Designing a minibinder against Trypanosoma LSM12

A protein surface that mixes an open strand edge, hydrocarbon side chains and charged groups poses several chemical problems at once. A binder must match the backbone hydrogen bonds of the strand, cover the nonpolar patches, and compensate any charge that it shields from water. The target here, the PBP1-interacting protein LSM12 from Trypanosoma, presents such a surface to a 66-residue minibinder. The changes in binding described below are predictions rather than measurements, and the structures are likewise computed.

Target sequence: MPVCNNDSQLIGLGVSVTLADDTTVNGTVYTYNSSEGLLVLFQGFSGSNPNVKIIRTPFIKEVTALRDNEEKLPPQLEAKARLPSMQAARDRSLFKHASSQLRNAKDKRNQLLQTDDQKTPIAALDTLIKLERIYPDIHWDKDAGVIRFNQDVVVKGKPDWTSPAVVIAEGAGDISRSLMERVQKTLSKK

Starting binder sequence: SEILREDFRISFEGPPGDVISESELLLLFKIVSDIFEELGIEPSPDEIFEILLLRLKKFNFKFSKN

Here is the predicted structure of the unmutated complex.
Amino acid sequence: MPVCNNDSQLIGLGVSVTLADDTTVNGTVYTYNSSEGLLVLFQGFSGSNPNVKIIRTPFIKEVTALRDNEEKLPPQLEAKARLPSMQAARDRSLFKHASSQLRNAKDKRNQLLQTDDQKTPIAALDTLIKLERIYPDIHWDKDAGVIRFNQDVVVKGKPDWTSPAVVIAEGAGDISRSLMERVQKTLSKK
Amino acid sequence: SEILREDFRISFEGPPGDVISESELLLLFKIVSDIFEELGIEPSPDEIFEILLLRLKKFNFKFSKN
Repeated sequence: MPVCNNDSQLIGLGVSVTLADDTTVNGTVYTYNSSEGLLVLFQGFSGSNPNVKIIRTPFIKEVTALRDNEEKLPPQLEAKARLPSMQAARDRSLFKHASSQLRNAKDKRNQLLQTDDQKTPIAALDTLIKLERIYPDIHWDKDAGVIRFNQDVVVKGKPDWTSPAVVIAEGAGDISRSLMERVQKTLSKK
Repeated sequence: SEILREDFRISFEGPPGDVISESELLLLFKIVSDIFEELGIEPSPDEIFEILLLRLKKFNFKFSKN
């Protein structure tokens, strides 16, 4: 149950936000969506390009009002922010459009990987999506170029991502070995 | 589209390894699209989506249907 009008009370307010890592972010609230856990700050322009910070609210330790806010929302943004534009929809039309664009971006990235060295290949993303249905706590480790389950168990392209393979660290314990076996079985199924 | 990728100044703050749901991704898409539309900057939906994916690649993301 979202609280009516509480989210809109912050719009246009200059704030200083302290994050869980003790850094601070200053800006003017463009929108706040408490049900989705997002705070969106406008931080002015760099030339003609807007500076926007999107903050997941569980990462916030503290929000304080700024006395002298230097950055004001442009009038067009302020007017739109006061409308309920953040009733972000599972609008079927928007969802269909975004799904088609995600597929198109995925296809475009696959073409790029065939012509350039890439850190995050689209074929790895396909494998990640399939594995996430069973193992929700996995992620892409961009520094290692692998799908990571934990410190010991990863999936990597070997020799490329058309052939994903499970790899386990030397000295891994029984829990990780059991996980590796289950992941191998999952990857072996069509 | 290359200019938009280099000058796109949207950043995200959240715990490392956080999960982004499909509904959250669509909300982020709408937020970014609304901001640029109101400022007279009209990148294609493809450009918005690629920039979001680039900025979110430090997060695990997950599609959920509900």

In the starting design, the binder's strand pairs with the target backbone at Val52, Ile54 and Arg56. Its first helix lies across target Leu38, Val40 and Pro50, and its second reaches target His97 and Gln101. Each variant is made from, and compared with, the best design so far, called the template. Mutations always refer to the binder.

Against the starting template, E22D, D34H and E50D together are predicted to leave binding about the same. Binder Asp34, in the first helix, rests against target Lys80, while Glu22 and Glu50 have no steady partners. The variant has no reliably placed structure, so what its new side chains touch is uncertain. The template stays.

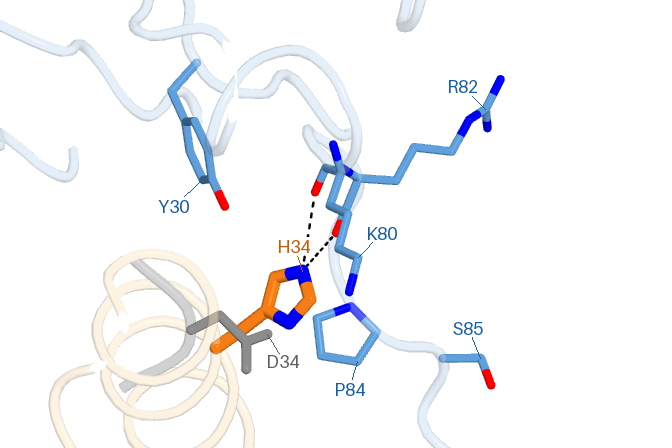
D34H near target Tyr30, Lys80 and Arg82, with the old side chain gray, the new one orange and target residues blue. Dashes in these pictures mark polar contacts in a single prediction; the discussion ignores those that don't recur across predictions.

L54D likely makes the binder much tighter. Binder Leu54, in the second helix, has no lasting contact with the target, and the aspartate sits near target Asp126, a like charge, so local contacts do not explain the gain. Elsewhere, binder Val19 meets target Lys119, Leu26 meets target Leu102, and Lys30 forms a salt bridge with target Asp91. Replacing an unused hydrophobic side chain may let the binder settle differently. This variant becomes the template.

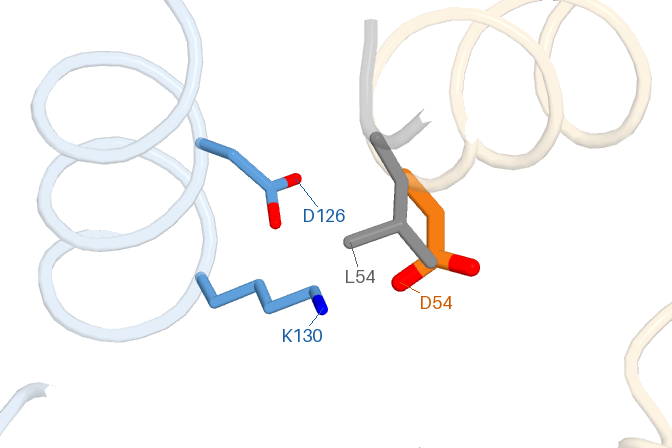
L54D beside target Asp126 and Lys130.

D54E, assessed against the target, gives no appreciable change in predicted affinity. The side chain keeps its charge, grows by a methylene group and only grazes target Asp126 and Lys130. The position seems to accept either acid, and Asp54 is retained.

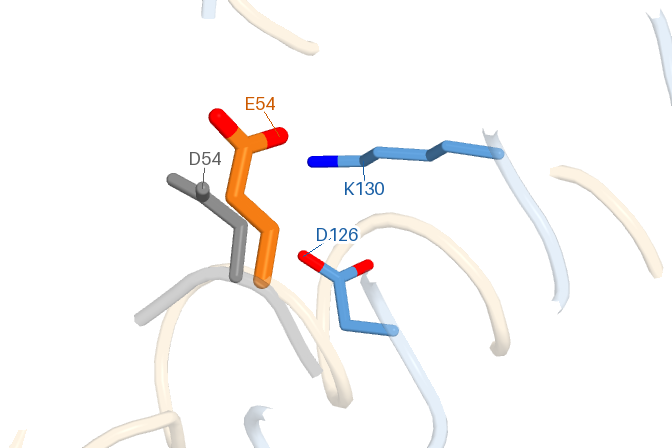
D54E beside target Asp126 and Lys130.

After E2L, the binder is expected to match the template in affinity. Neither side chain in this N-terminal loop engages the target steadily, which probably explains the indifference, although binder Glu38 picks up a contact with target Gln76. The mutation is not kept.

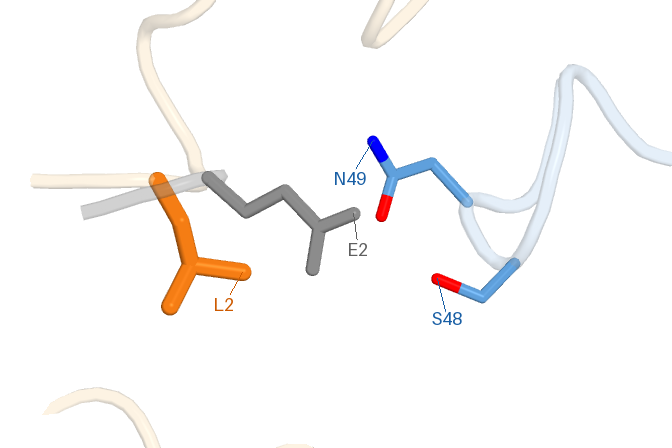
E2L with target Ser48 and Asn49.

L53K seems, by computation, to hurt binding badly. Binder Leu53, in the second helix, packs against target Ile122 and Asp126, whereas lysine finds no stable partner, even with that acid nearby. Binder Val19 also leaves target Lys119, and Glu50 loses a salt bridge to target Arg133. A compact nonpolar side chain may help seat this helix. Leu53 stays.

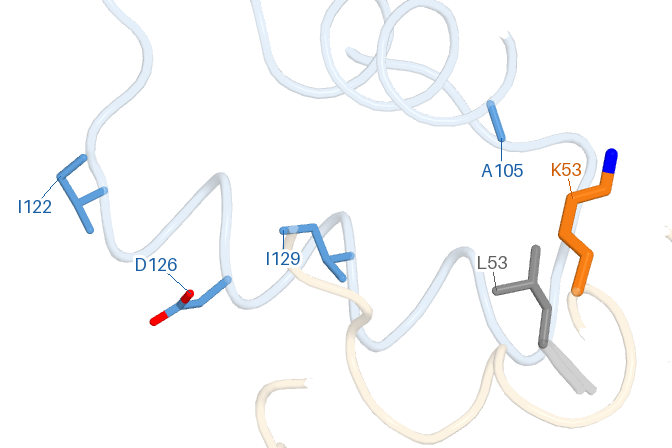
L53K among target Ala105, Ile122, Asp126 and Ile129.

As modelled, R9Q, E13D and E38Y probably lower affinity sharply. The binder adopts a different pose. Its Gln9 preserves the backbone pairing of Arg9 with target Val52. In the strand, Asp13 keeps the salt bridge to target Lys53 but lacks the longer glutamate's packing against target Leu19, Ile55 and Phe59. In the first helix, Tyr38 gives up a salt bridge to target Lys80 and lies against target Phe45, Pro74, Gln76 and Leu77. Any of these changes could contribute, and none is kept.

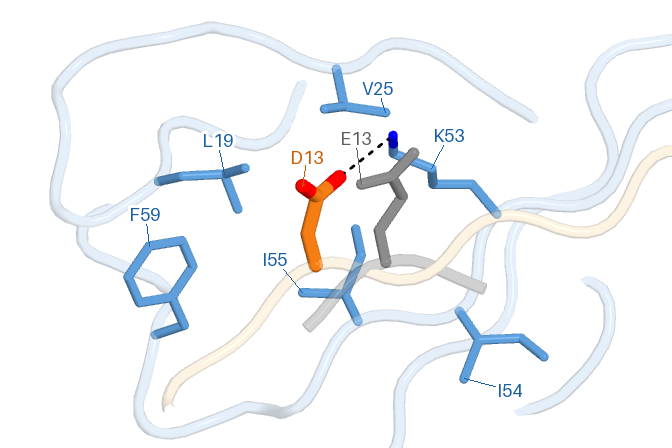
E13D near target Leu19, Lys53, Ile55 and Phe59, with the old binder laid onto the new pose.

Against the template, L25E, P45V and L53M are predicted to give a poorer binder. Binder Glu25 keeps the leucine's contact with target Leu102 and adds a salt bridge to target Lys106. Position 45, in the second helix, moves from target His97 to Gln101, and Met53 loses hold of target Ile122 and Asp126 as the pose shifts. The new ion pair apparently does not offset the other changes, and the template stands.

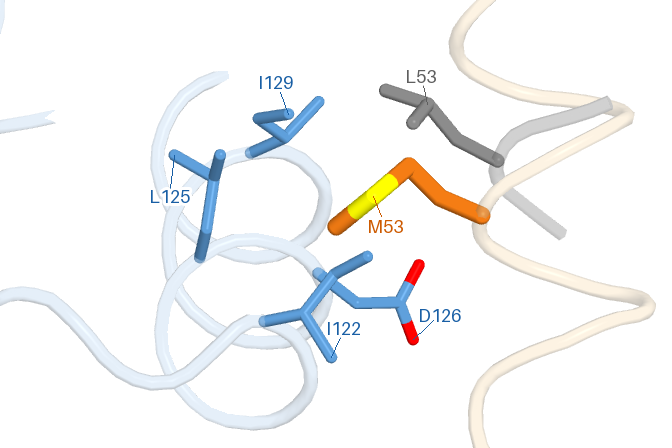
L53M near target Ile122, Leu125, Asp126 and Ile129.

L53H likely loosens binding relative to the template. The polar histidine ring does not reproduce the leucine's packing on target Ile122 and Asp126. Binder Val19 loses its contacts with target Arg56 and Lys119, and Glu50 its salt bridge to target Arg133. Like lysine, histidine appears to disturb the interface beyond its own position, and it is set aside.

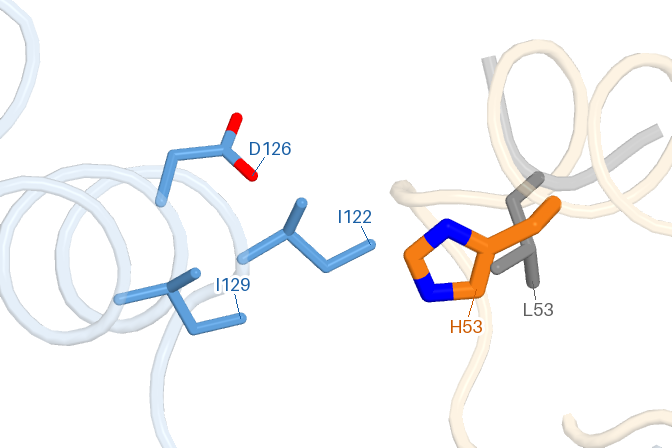
L53H near target Ile122, Asp126 and Ile129.

The variant L26V, I35Y and F59I shows a computed gain in affinity. In the first helix, the smaller Val26 keeps target Phe95 but releases Ala98 and Leu102. Binder Tyr35 gives up the isoleucine's contacts with target Tyr30 and Leu77, stays on Val52, and both packs against Pro50 and hydrogen bonds to its backbone. Binder Ile59 loses the backbone hydrogen bond that the phenylalanine makes to target Ile122. Elsewhere, binder Ser23 and Asp34 gain hydrogen bonds to target Glu36 and Tyr30, respectively, and Ile31 reaches target Ile54. The credit cannot be divided, and all three mutations enter the template.

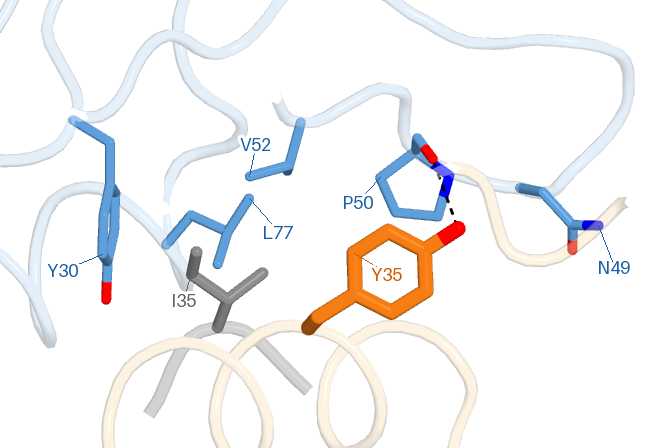
I35Y among target Tyr30, Pro50, Val52 and Leu77.

After D7R, I10L and G14A, the binder is expected to lose much of its affinity. These positions lie in and around its strand. Binder Arg7 still hydrogen bonds to target Asn49 but lacks the aspartate's backbone bond to it. Leu10 presses more fully on target Val52 and Ile54, and Ala14 on target Arg56. The pose shifts, and binder Ile31 leaves target Ile54. Added bulk here may displace the rest of the binder. The template is unchanged.

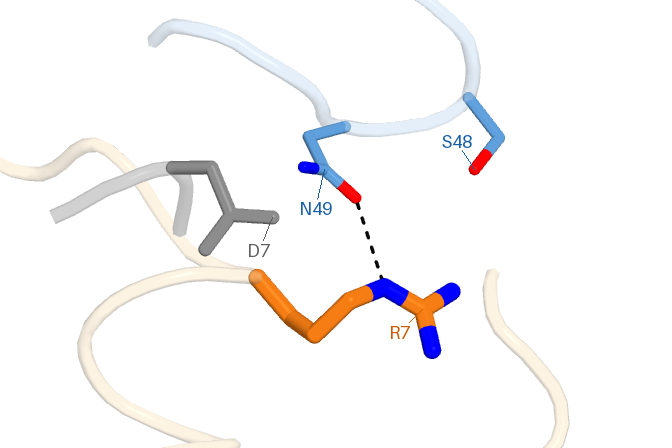
D7R near target Ser48 and Asn49, with the old binder laid onto the new pose.

S23A, L28I and E42N together seem to weaken predicted binding greatly. Without a hydroxyl, binder Ala23 cannot hydrogen bond to target Glu36. Binder Ile28 touches target Leu38 and Ile54 just as leucine does, and loop position 42 remains free. The pose shifts, separating binder Ile31 from target Ile54 and Asp34 from target Tyr30. The missing hydroxyl and the beta branching of isoleucine within a helix are both plausible causes. The variant is dropped.

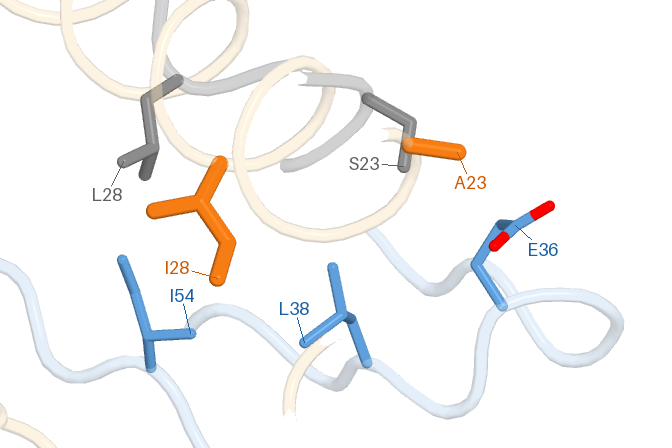
L28I and S23A with target Glu36, Leu38 and Ile54.

As modelled, F12V, L39F and K57A probably reduce affinity severely. Binder Val12 still touches target Ile54, though with a smaller side chain. At the end of the first helix, Phe39 turns to target Phe45 and Leu77, abandoning the leucine's place on Asn49 and Pro50. In the second helix, Ala57 lies against target Ile122, Ala123 and Asp126 but cannot form the lysine's salt bridge to Asp126. Binder Asp34 again loses target Tyr30. The causes cannot be separated, and the template stays.

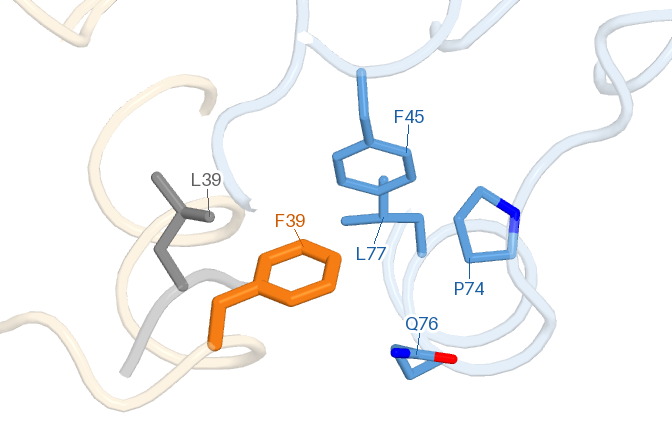
L39F near target Phe45, Pro74, Gln76 and Leu77, with the old binder laid onto the new pose.

E22D, E24I and Y35I are predicted to leave the binder about as good as the template. Binder Asp22 stays on target Leu102 and adds a salt bridge to target Lys106. Ile24 gives up a salt bridge to target Arg56, but escapes the like charge of target Glu36 and reaches Leu38. Ile35 returns to target Tyr30 and Leu77, losing the hydrogen bond to Pro50. Gains and losses may cancel, or each may be small. None of the mutations is kept.

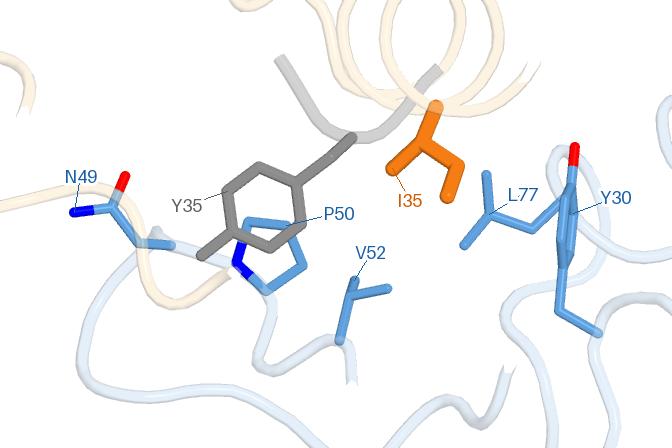
Y35I among target Tyr30, Pro50, Val52 and Leu77.

S11L likely makes the binder far looser. Ser11 lies in the binder's strand, where its backbone pairs with target Val52 and Ile54, and it also hydrogen bonds to target Lys53. With leucine, the complex cannot be placed with confidence. This single mutation suggests that the paired strand needs a small or polar side chain here, and serine stays.

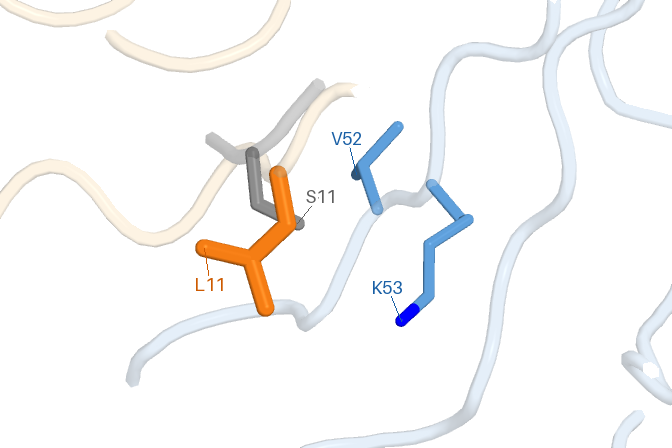
S11L beside target Val52 and Lys53.

The variant E24L, E38Q and L53I gives a predicted gain in affinity. Binder Leu24 packs against target Leu38 and Arg56, sacrificing the salt bridge to Arg56 but removing a negative charge beside target Glu36. Binder Ser21 now hydrogen bonds to that glutamate. Neutral Gln38 keeps target Pro50 and adds Leu77. Binder Leu53 only brushes the target in this template, and isoleucine makes no steady contact. Binder Leu25 also gains target Ala98, and Asp46 a hydrogen bond to target His97. Removing charge from packed surfaces may help, though no mutation is isolated. All three are carried forward.

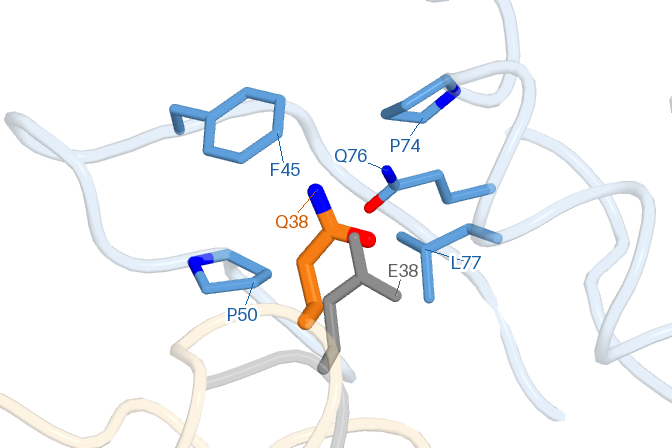
E38Q near target Phe45, Pro50, Gln76 and Leu77.

After R9L, D18A and K57R, the binder is expected to show a large loss in affinity. In the template, Arg9 lies against target Asn51, while Asp18 and Lys57 form salt bridges to target Arg56 and Asp126, respectively. Alanine cannot make such a bridge, although arginine could in principle. The variant yields no trustworthy pose, so the cause remains uncertain, and the template is retained.

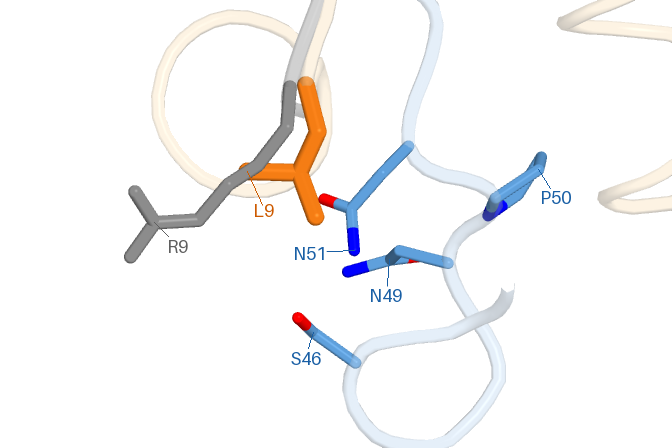
R9L near target Ser46, Asn49, Pro50 and Asn51.

The best design overall carries E24L, L26V, I35Y, E38Q, L53I, L54D and F59I. It is predicted to bind far better than the starting design, and its interface is modelled with confidence.

Final binder sequence: SEILREDFRISFEGPPGDVISESLLVLLFKIVSDYFEQLGIEPSPDEIFEILIDRLKKINFKFSKN

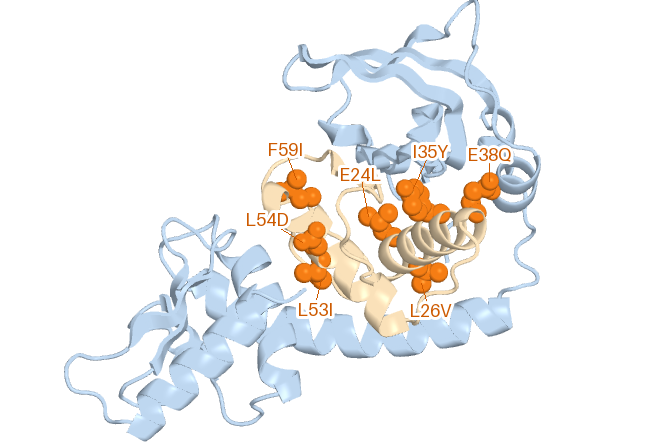
The whole final complex, with the target pale blue, the binder pale orange and side chains that differ from the start as orange spheres.

The predictions favor a binder whose strand pairs with target Val52, Ile54 and Arg56 through positions 9, 11 and 13, with a small polar serine at 11 and a long acid at 13 facing target Lys53. On the first helix, they favor nonpolar side chains at 24, 27, 28 and 31 over the patch formed by target Leu38, Val40 and Ile54, and at 26 and 29 against target Phe95 and Leu94. Tyr35, Gln38 and Leu39 cover target Pro50, although isoleucine at 35 also appears workable. Polar partners complete the site: binder Asp18 for target Arg56, Ser21 and Ser23 for target Glu36, Asp34 for target Tyr30, and Lys57 for target Asp126. Most of these preferences rest on contacts and combined mutations.

Single mutations give the clearest guidance. The predictions favor an acid over leucine at 54, and argue against leucine at 11 and lysine or histidine at 53, where leucine or isoleucine serves. More tentatively, they discourage added bulk at the strand and large aromatic rings at 38 and 39.